Mutating a minibinder against the calponin-homology domain of rice KIN-14K

The binder covers a largely acidic surface on the calponin-homology (CH) domain of kinesin-like protein KIN-14K from Oryza sativa subsp. japonica. Glutamates and aspartates lie alongside a tyrosine, a threonine and a histidine that offer hydrogen bonds, while a cysteine and nearby prolines form a small nonpolar patch.

Target sequence: ADRRAEVIEWLNALLPEYCLPLDSSDDELRELLSDGTVLCHIVNALIPGVLEESWGAYASSDQHAGHVKKFLAVVADMGLPGFSVKDLEEGSMSGVVDCLLVLRESVS

Starting binder, 67 residues: MRRGMSEEERRIRRFIERLFRSIDQLFKLGRMLRRELREAGSEEERERIRRRHMERVMMPIEQFMAQ

The binder's first helix runs past target Glu17, Tyr18, Glu31 and Asp35, and its second lies against target Pro16, Cys19 and Pro21. All structures and changes in binding described here come from computation, not experiment. Each trial mutates the parent sequence, meaning the best design so far.

Trial 1. M1P is superior to the starting design by the score and is carried forward. Neither methionine nor proline makes a lasting target contact from this terminal loop. Elsewhere, binder Met32 comes to rest against target Asp27, and binder Phe20 leaves target Gly56. These distant shifts do not clearly explain the gain.

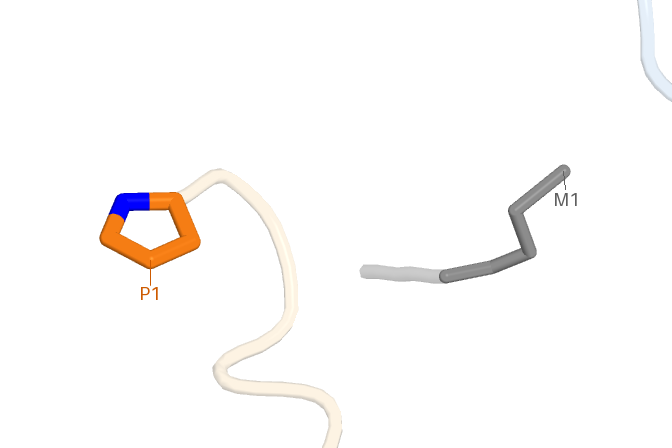
M1P, with the old binder laid onto the new pose, the old side chain gray and the new one orange; target residues, blue in other close-ups, are too distant to be drawn. In every panel, a dashed line is a polar contact in that particular model; the discussion ignores those that don't recur across predictions.

Trial 2. M59I is inferior by the score. This second-helix position touches target Cys19 with either side chain, but binder Met32 loses target Asp27 and Glu28, and binder Gln63 loses target Pro16. Replacing the long, flexible methionine may alter how the helices settle on the surface.

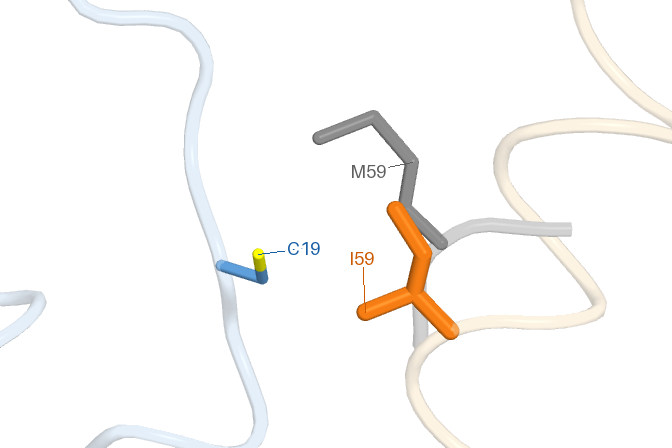
M59I beside target Cys19.

Trial 3. Together, I16L, K28L and Q63M are far inferior by the score. In the parent sequence, binder Ile16 touches target Trp55 and binder Gln63 touches target Pro16 and Cys19. Binder Lys28, on the first helix, lies against target Leu32, forms a salt bridge with Asp35 and hydrogen-bonds to Thr37. The variant cannot be placed reliably on the target. Leucine cannot supply lysine's polar contacts, a plausible cause, although the mutations are not separated.

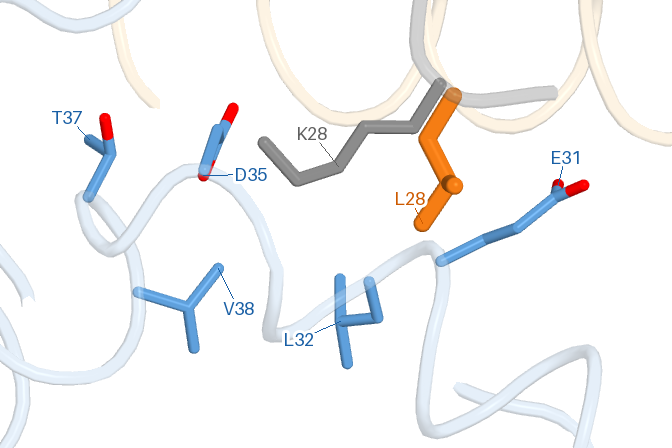
K28L with target Glu31, Leu32, Asp35, Thr37 and Val38.

Trial 4. By the score, R21N is far inferior to the parent sequence. Binder Arg21 reaches from the first helix across target Leu15, Glu17, Tyr18 and His41, pairing its charge with Glu17. With asparagine, no dependable bound structure emerges. In this sequence background, the short, neutral side chain apparently fails to replace what arginine provides.

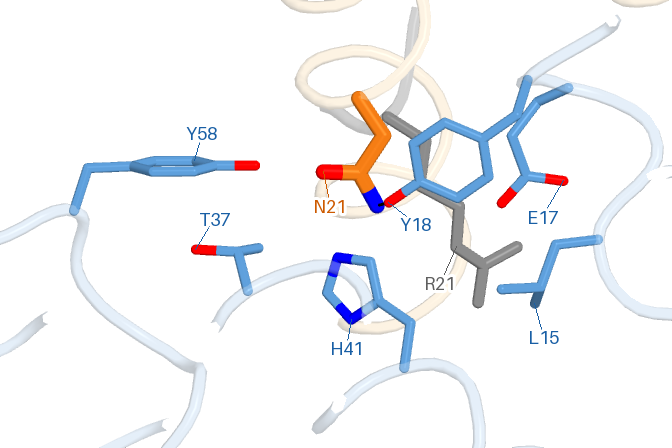
R21N among target Leu15, Glu17, Tyr18 and His41.

Trial 5. R56W gives a design far inferior by the score. Binder Arg56, on the second helix, rests on target Pro21 and forms a salt bridge with Glu28. Tryptophan offers a broad ring but no charge to complement the glutamate. That may account for the loss, though the variant's placement is too uncertain to reveal new contacts.

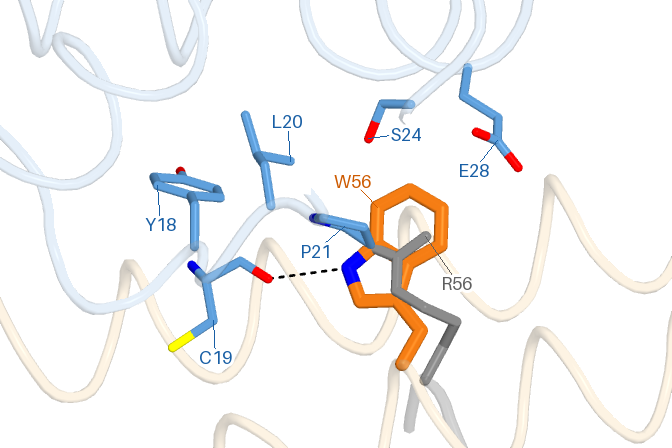
R56W near target Cys19, Leu20, Pro21 and Glu28.

Trial 6. With D24F, the design is far inferior by the score. Binder Asp24, on the first helix, touches target Tyr18 and hydrogen-bonds to Tyr18 and Thr37, despite sitting near the like charge of target Asp35. Phenylalanine removes that repulsion but cannot make the hydrogen bonds, and no reliable complex is predicted. The site seems to suit a small polar group.

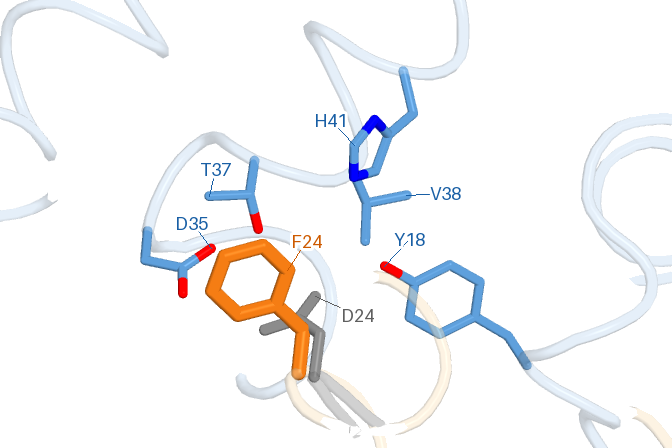
D24F laid onto the earlier design's pose, with target Tyr18, Asp35, Thr37 and His41.

Trial 7. The combination of R21N, S22G and K28R is far inferior by the score. It alters binder Arg21 and Lys28, which pair with target Glu17 and Asp35, and binder Ser22, which only grazes Glu17. The bound arrangement is left unresolved. R21N alone already harms this parent sequence, and glycine may also loosen the first helix.

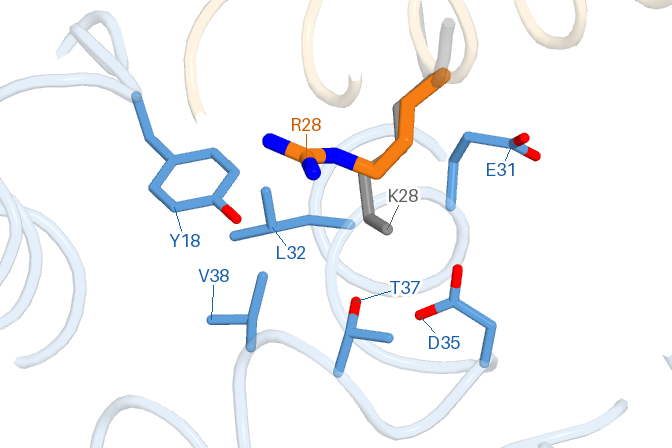
K28R laid onto the earlier design's pose, near target Glu31, Leu32, Asp35 and Thr37.

Trial 8. A variant carrying R21Y, D24Q and Q63V is far inferior by the score. It gives up the charge that binder Arg21 presents to target Glu17, changes the hydrogen-bond partner of target Tyr18 and Thr37, and shortens the side chain over target Pro16 and Cys19. With no trustworthy placement, any of these could be responsible.

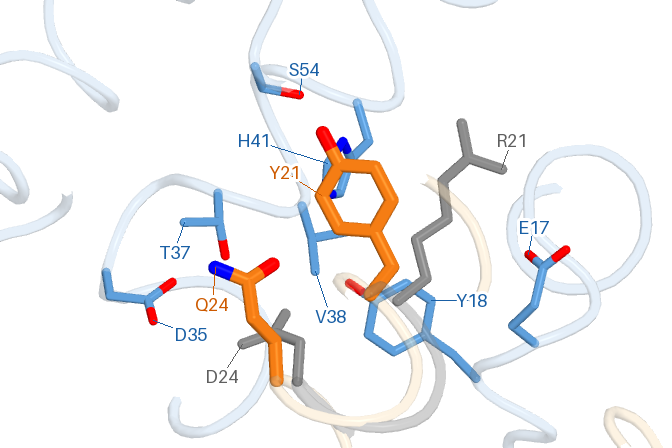
R21Y and D24Q laid onto the earlier design's pose, with target Glu17, Tyr18, Asp35, Thr37 and His41.

Trial 9. Q63F is superior by the score and joins M1P in the parent sequence. Near the end of the second helix, binder Gln63 touches target Pro16 and Cys19; phenylalanine keeps those contacts and reaches Glu17 too. An aromatic ring probably covers this nonpolar patch better than a polar amide, and the glutamine has no hydrogen bond with the target to sacrifice.

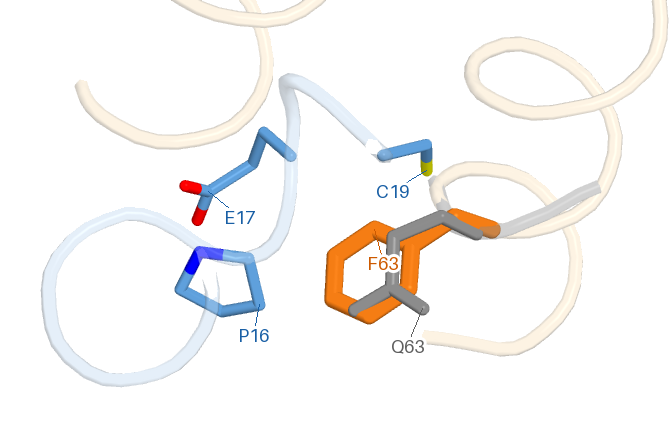
Q63F with target Pro16, Glu17 and Cys19.

Trial 10. R31Y proves inferior by the score. From the first helix, binder Arg31 forms salt bridges with target Glu31 and Asp35, whereas tyrosine merely lies against Glu31. Packing is likely a poor substitute for charge pairing on this acidic stretch.

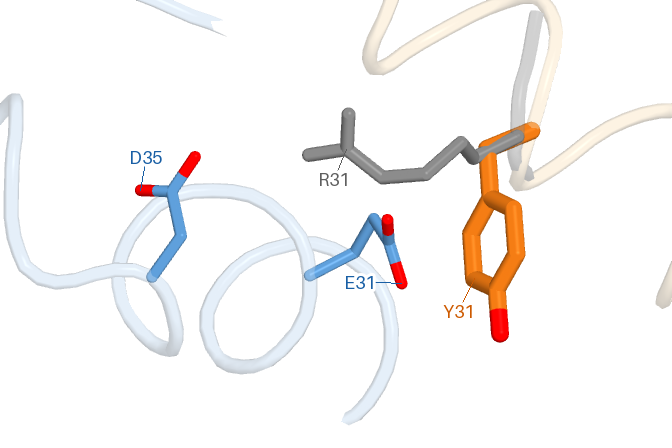
R31Y beside target Glu31 and Asp35.

Trial 11. Combining R21N, K28R and M59S yields a design far inferior by the score. Binder Asn21 trades the salt bridge with target Glu17 for hydrogen bonds to Glu17 and His41. Binder Arg28 still pairs with target Asp35, but hydrogen-bonds to the backbone of Glu31 and Leu32 instead of to Thr37. Binder Ser59 stays against target Cys19. Binder Asp24 moves away from target Asp35, losing its packing against Tyr18 and its bond to Thr37. Disturbing this polar network may be costly, but no single mutation can be blamed.

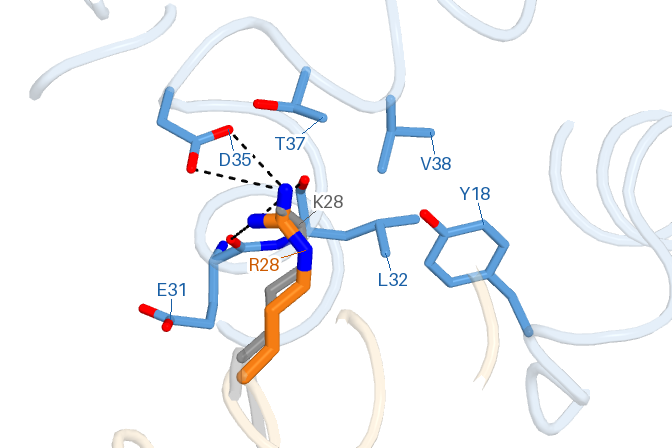
K28R with target Tyr18, Glu31, Leu32, Asp35 and Thr37.

Trial 12. R56W, now in the parent sequence containing Phe63, is far inferior by the score. Binder Trp56 lies against target Pro21 and Glu28 and hydrogen-bonds to the backbone of Cys19. However, the salt bridge to Glu28 disappears, binder Glu36 comes near that same negative charge, and binder Arg35 loses its pairing with target Glu31. The new contacts apparently cannot offset the poorer charge balance.

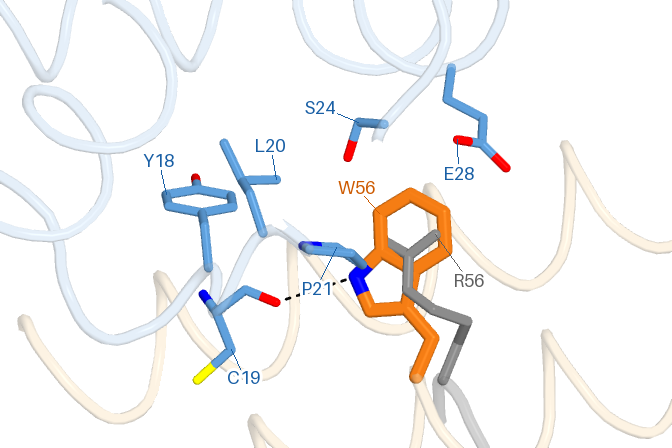
R56W with target Cys19, Leu20, Pro21 and Glu28.

Trial 13. By the score, R10K, I49V and R56W together are far inferior. Binder positions 10 and 49 make no lasting target contact before or after. Binder Trp56 bonds to the backbone of target Cys19 and touches Leu20, Pro21 and Glu28, but Glu28 again loses its salt bridge with position 56 and has binder Glu36 nearby. This supports the inference that charge matters more here than added packing.

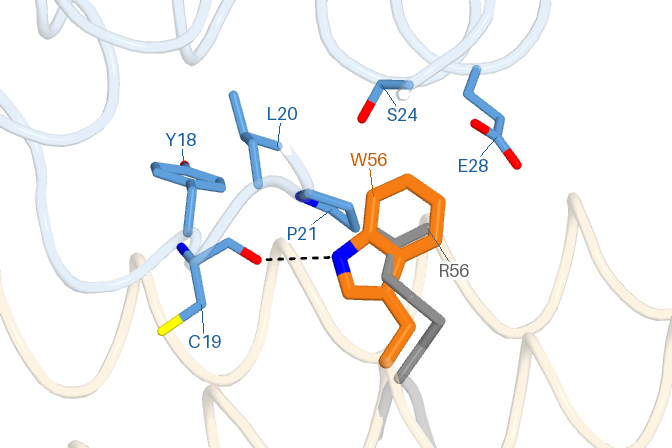
R56W alongside target Cys19, Leu20, Pro21 and Glu28.

Trial 14. R21N, R52H and H53Y together are superior by the score, and all three enter the parent sequence. Binder Asn21 gives up target Leu15 and the Glu17 salt bridge, but hydrogen-bonds to Glu17 and His41 while staying against Tyr18. On the second helix, binder His52 loses arginine's pairing with target Glu28, and position 53 has no lasting contact either way. Binder Arg18 now forms a salt bridge with target Glu17, perhaps compensating for Arg21, and binder Lys28 gains contact with target Glu31. No mutation can take sole credit, and the contrast with trial 4 suggests that asparagine's effect depends on the surrounding sequence.

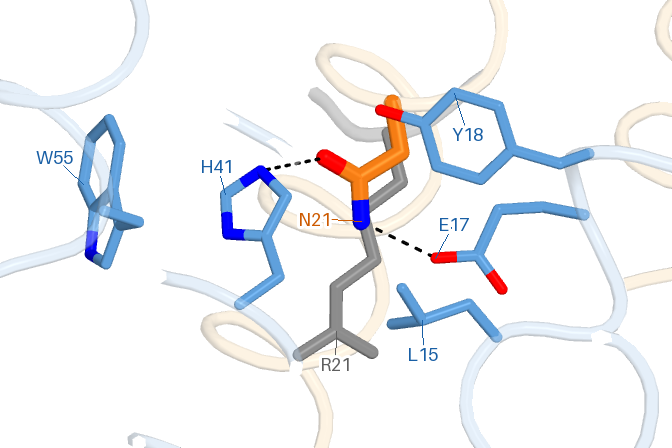
R21N with target Leu15, Glu17, Tyr18, His41 and Trp55.

Trial 15. On its own, K28R is inferior by the score. Binder Arg28 stays against target Glu31 and Leu32 and bonds to the Glu31 backbone, but loses lysine's links to Asp35 and Thr37. As in trial 11, binder Asp24 also loses its packing against target Tyr18 and its bond to Thr37. The charge is unchanged, so arginine's larger tip probably fits this polar cluster less well.

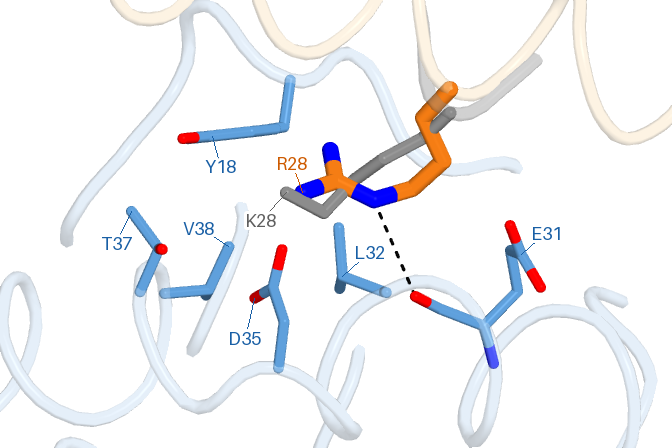
K28R among target Tyr18, Glu31, Leu32, Asp35 and Thr37.

Trial 16. The set F20L, K28Q and R31N is far inferior by the score. In the parent sequence, binder Phe20 touches target Trp55, while binder Lys28 and Arg31 pair with target Asp35 and Glu31, respectively. The variant has no dependable bound position. Removing positive charges opposite an acidic surface is a likely cause, though losing the aromatic ring may contribute.

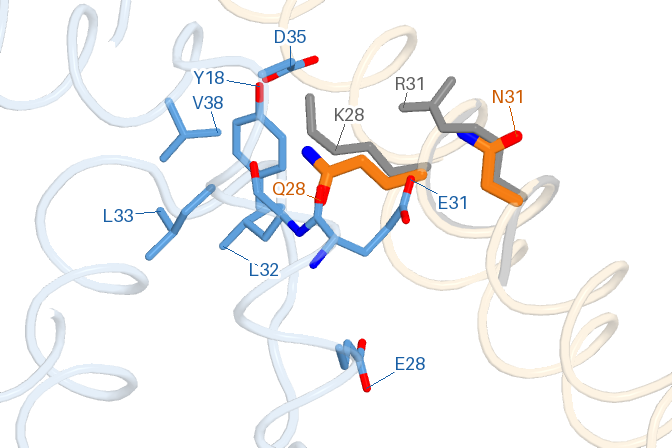
K28Q and R31N laid onto the earlier design's pose, near target Glu28, Glu31, Leu32 and Asp35.

Trial 17. R56W, applied to the parent sequence from trial 14, is far inferior by the score. Binder Arg56 still rests on target Pro21 and pairs with Glu28 beforehand, and the tryptophan variant cannot be positioned reliably. The same result across several backgrounds points to a preference for arginine's charge and flexible reach.

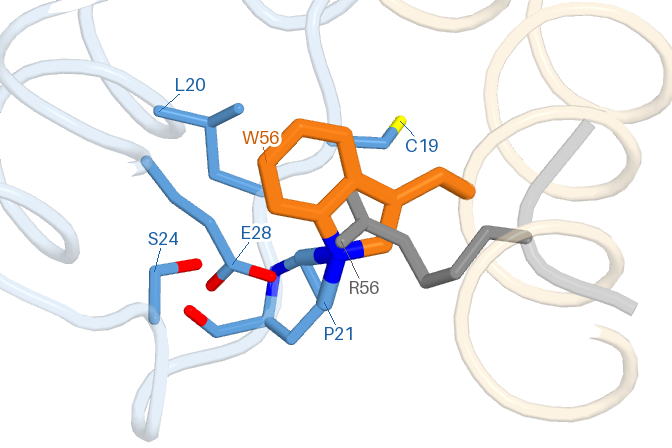
R56W near target Cys19, Pro21, Ser24 and Glu28.

Trial 18. P60V is superior by the score and is kept. Both proline and valine touch target Cys19 from the second helix. Binder Lys28 gains a hydrogen bond to the backbone of target Leu32, while binder Arg18 loses its salt bridge with target Glu17 and binder Met59 leaves target Cys19. These contacts offer no clear explanation. Proline lacks the backbone amide hydrogen that a helix uses, so valine may allow a more regular helix while preserving the nonpolar contact.

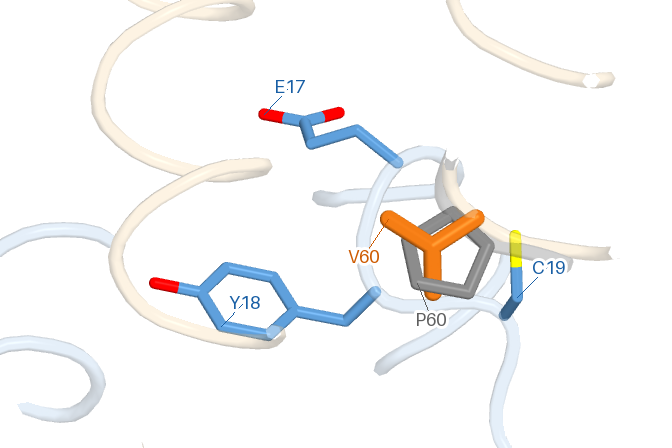
P60V with target Glu17, Tyr18 and Cys19.

The best design carries M1P, R21N, R52H, H53Y, P60V and Q63F. It is far superior to the starting design by the score, and its interface is predicted with confidence.

Final binder: PRRGMSEEERRIRRFIERLFNSIDQLFKLGRMLRRELREAGSEEERERIRRHYMERVMMVIEFFMAQ

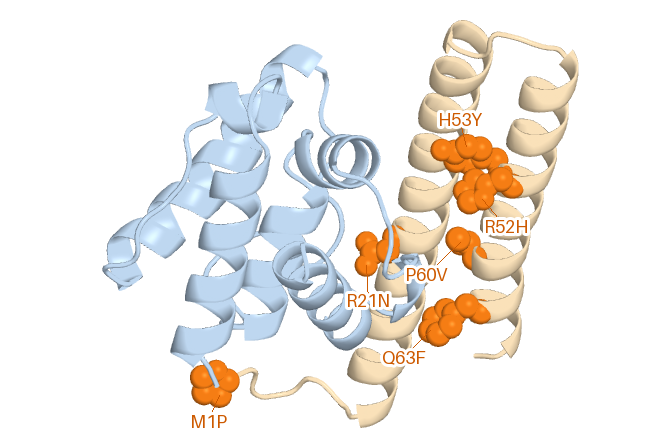
The whole final complex, with the target pale blue, the binder pale orange and side chains that differ from the start as orange spheres.

Against this target, the predictions favor positive side chains facing the acidic stretch: binder Lys28 at target Asp35, binder Arg31 and Arg35 at target Glu31, and binder Arg56 at target Glu28. Around target Tyr18 they favor hydrogen-bonding groups, supplied by binder Asp24 and Gln25. Binder Asn21 can bond to target Glu17 and His41, but is favored only in designs that also carry His52, Tyr53 and Phe63. Over target Pro16 and Cys19, the preference is for nonpolar side chains, with binder Phe63 and Val60 in place of glutamine and a mid-helix proline, while binder Phe20 meets target Trp55. The predictions argue against replacing the charged residues at binder positions 24, 31 and 56 with aromatic rings, and against assuming that conservative mutations such as K28R or M59I are harmless.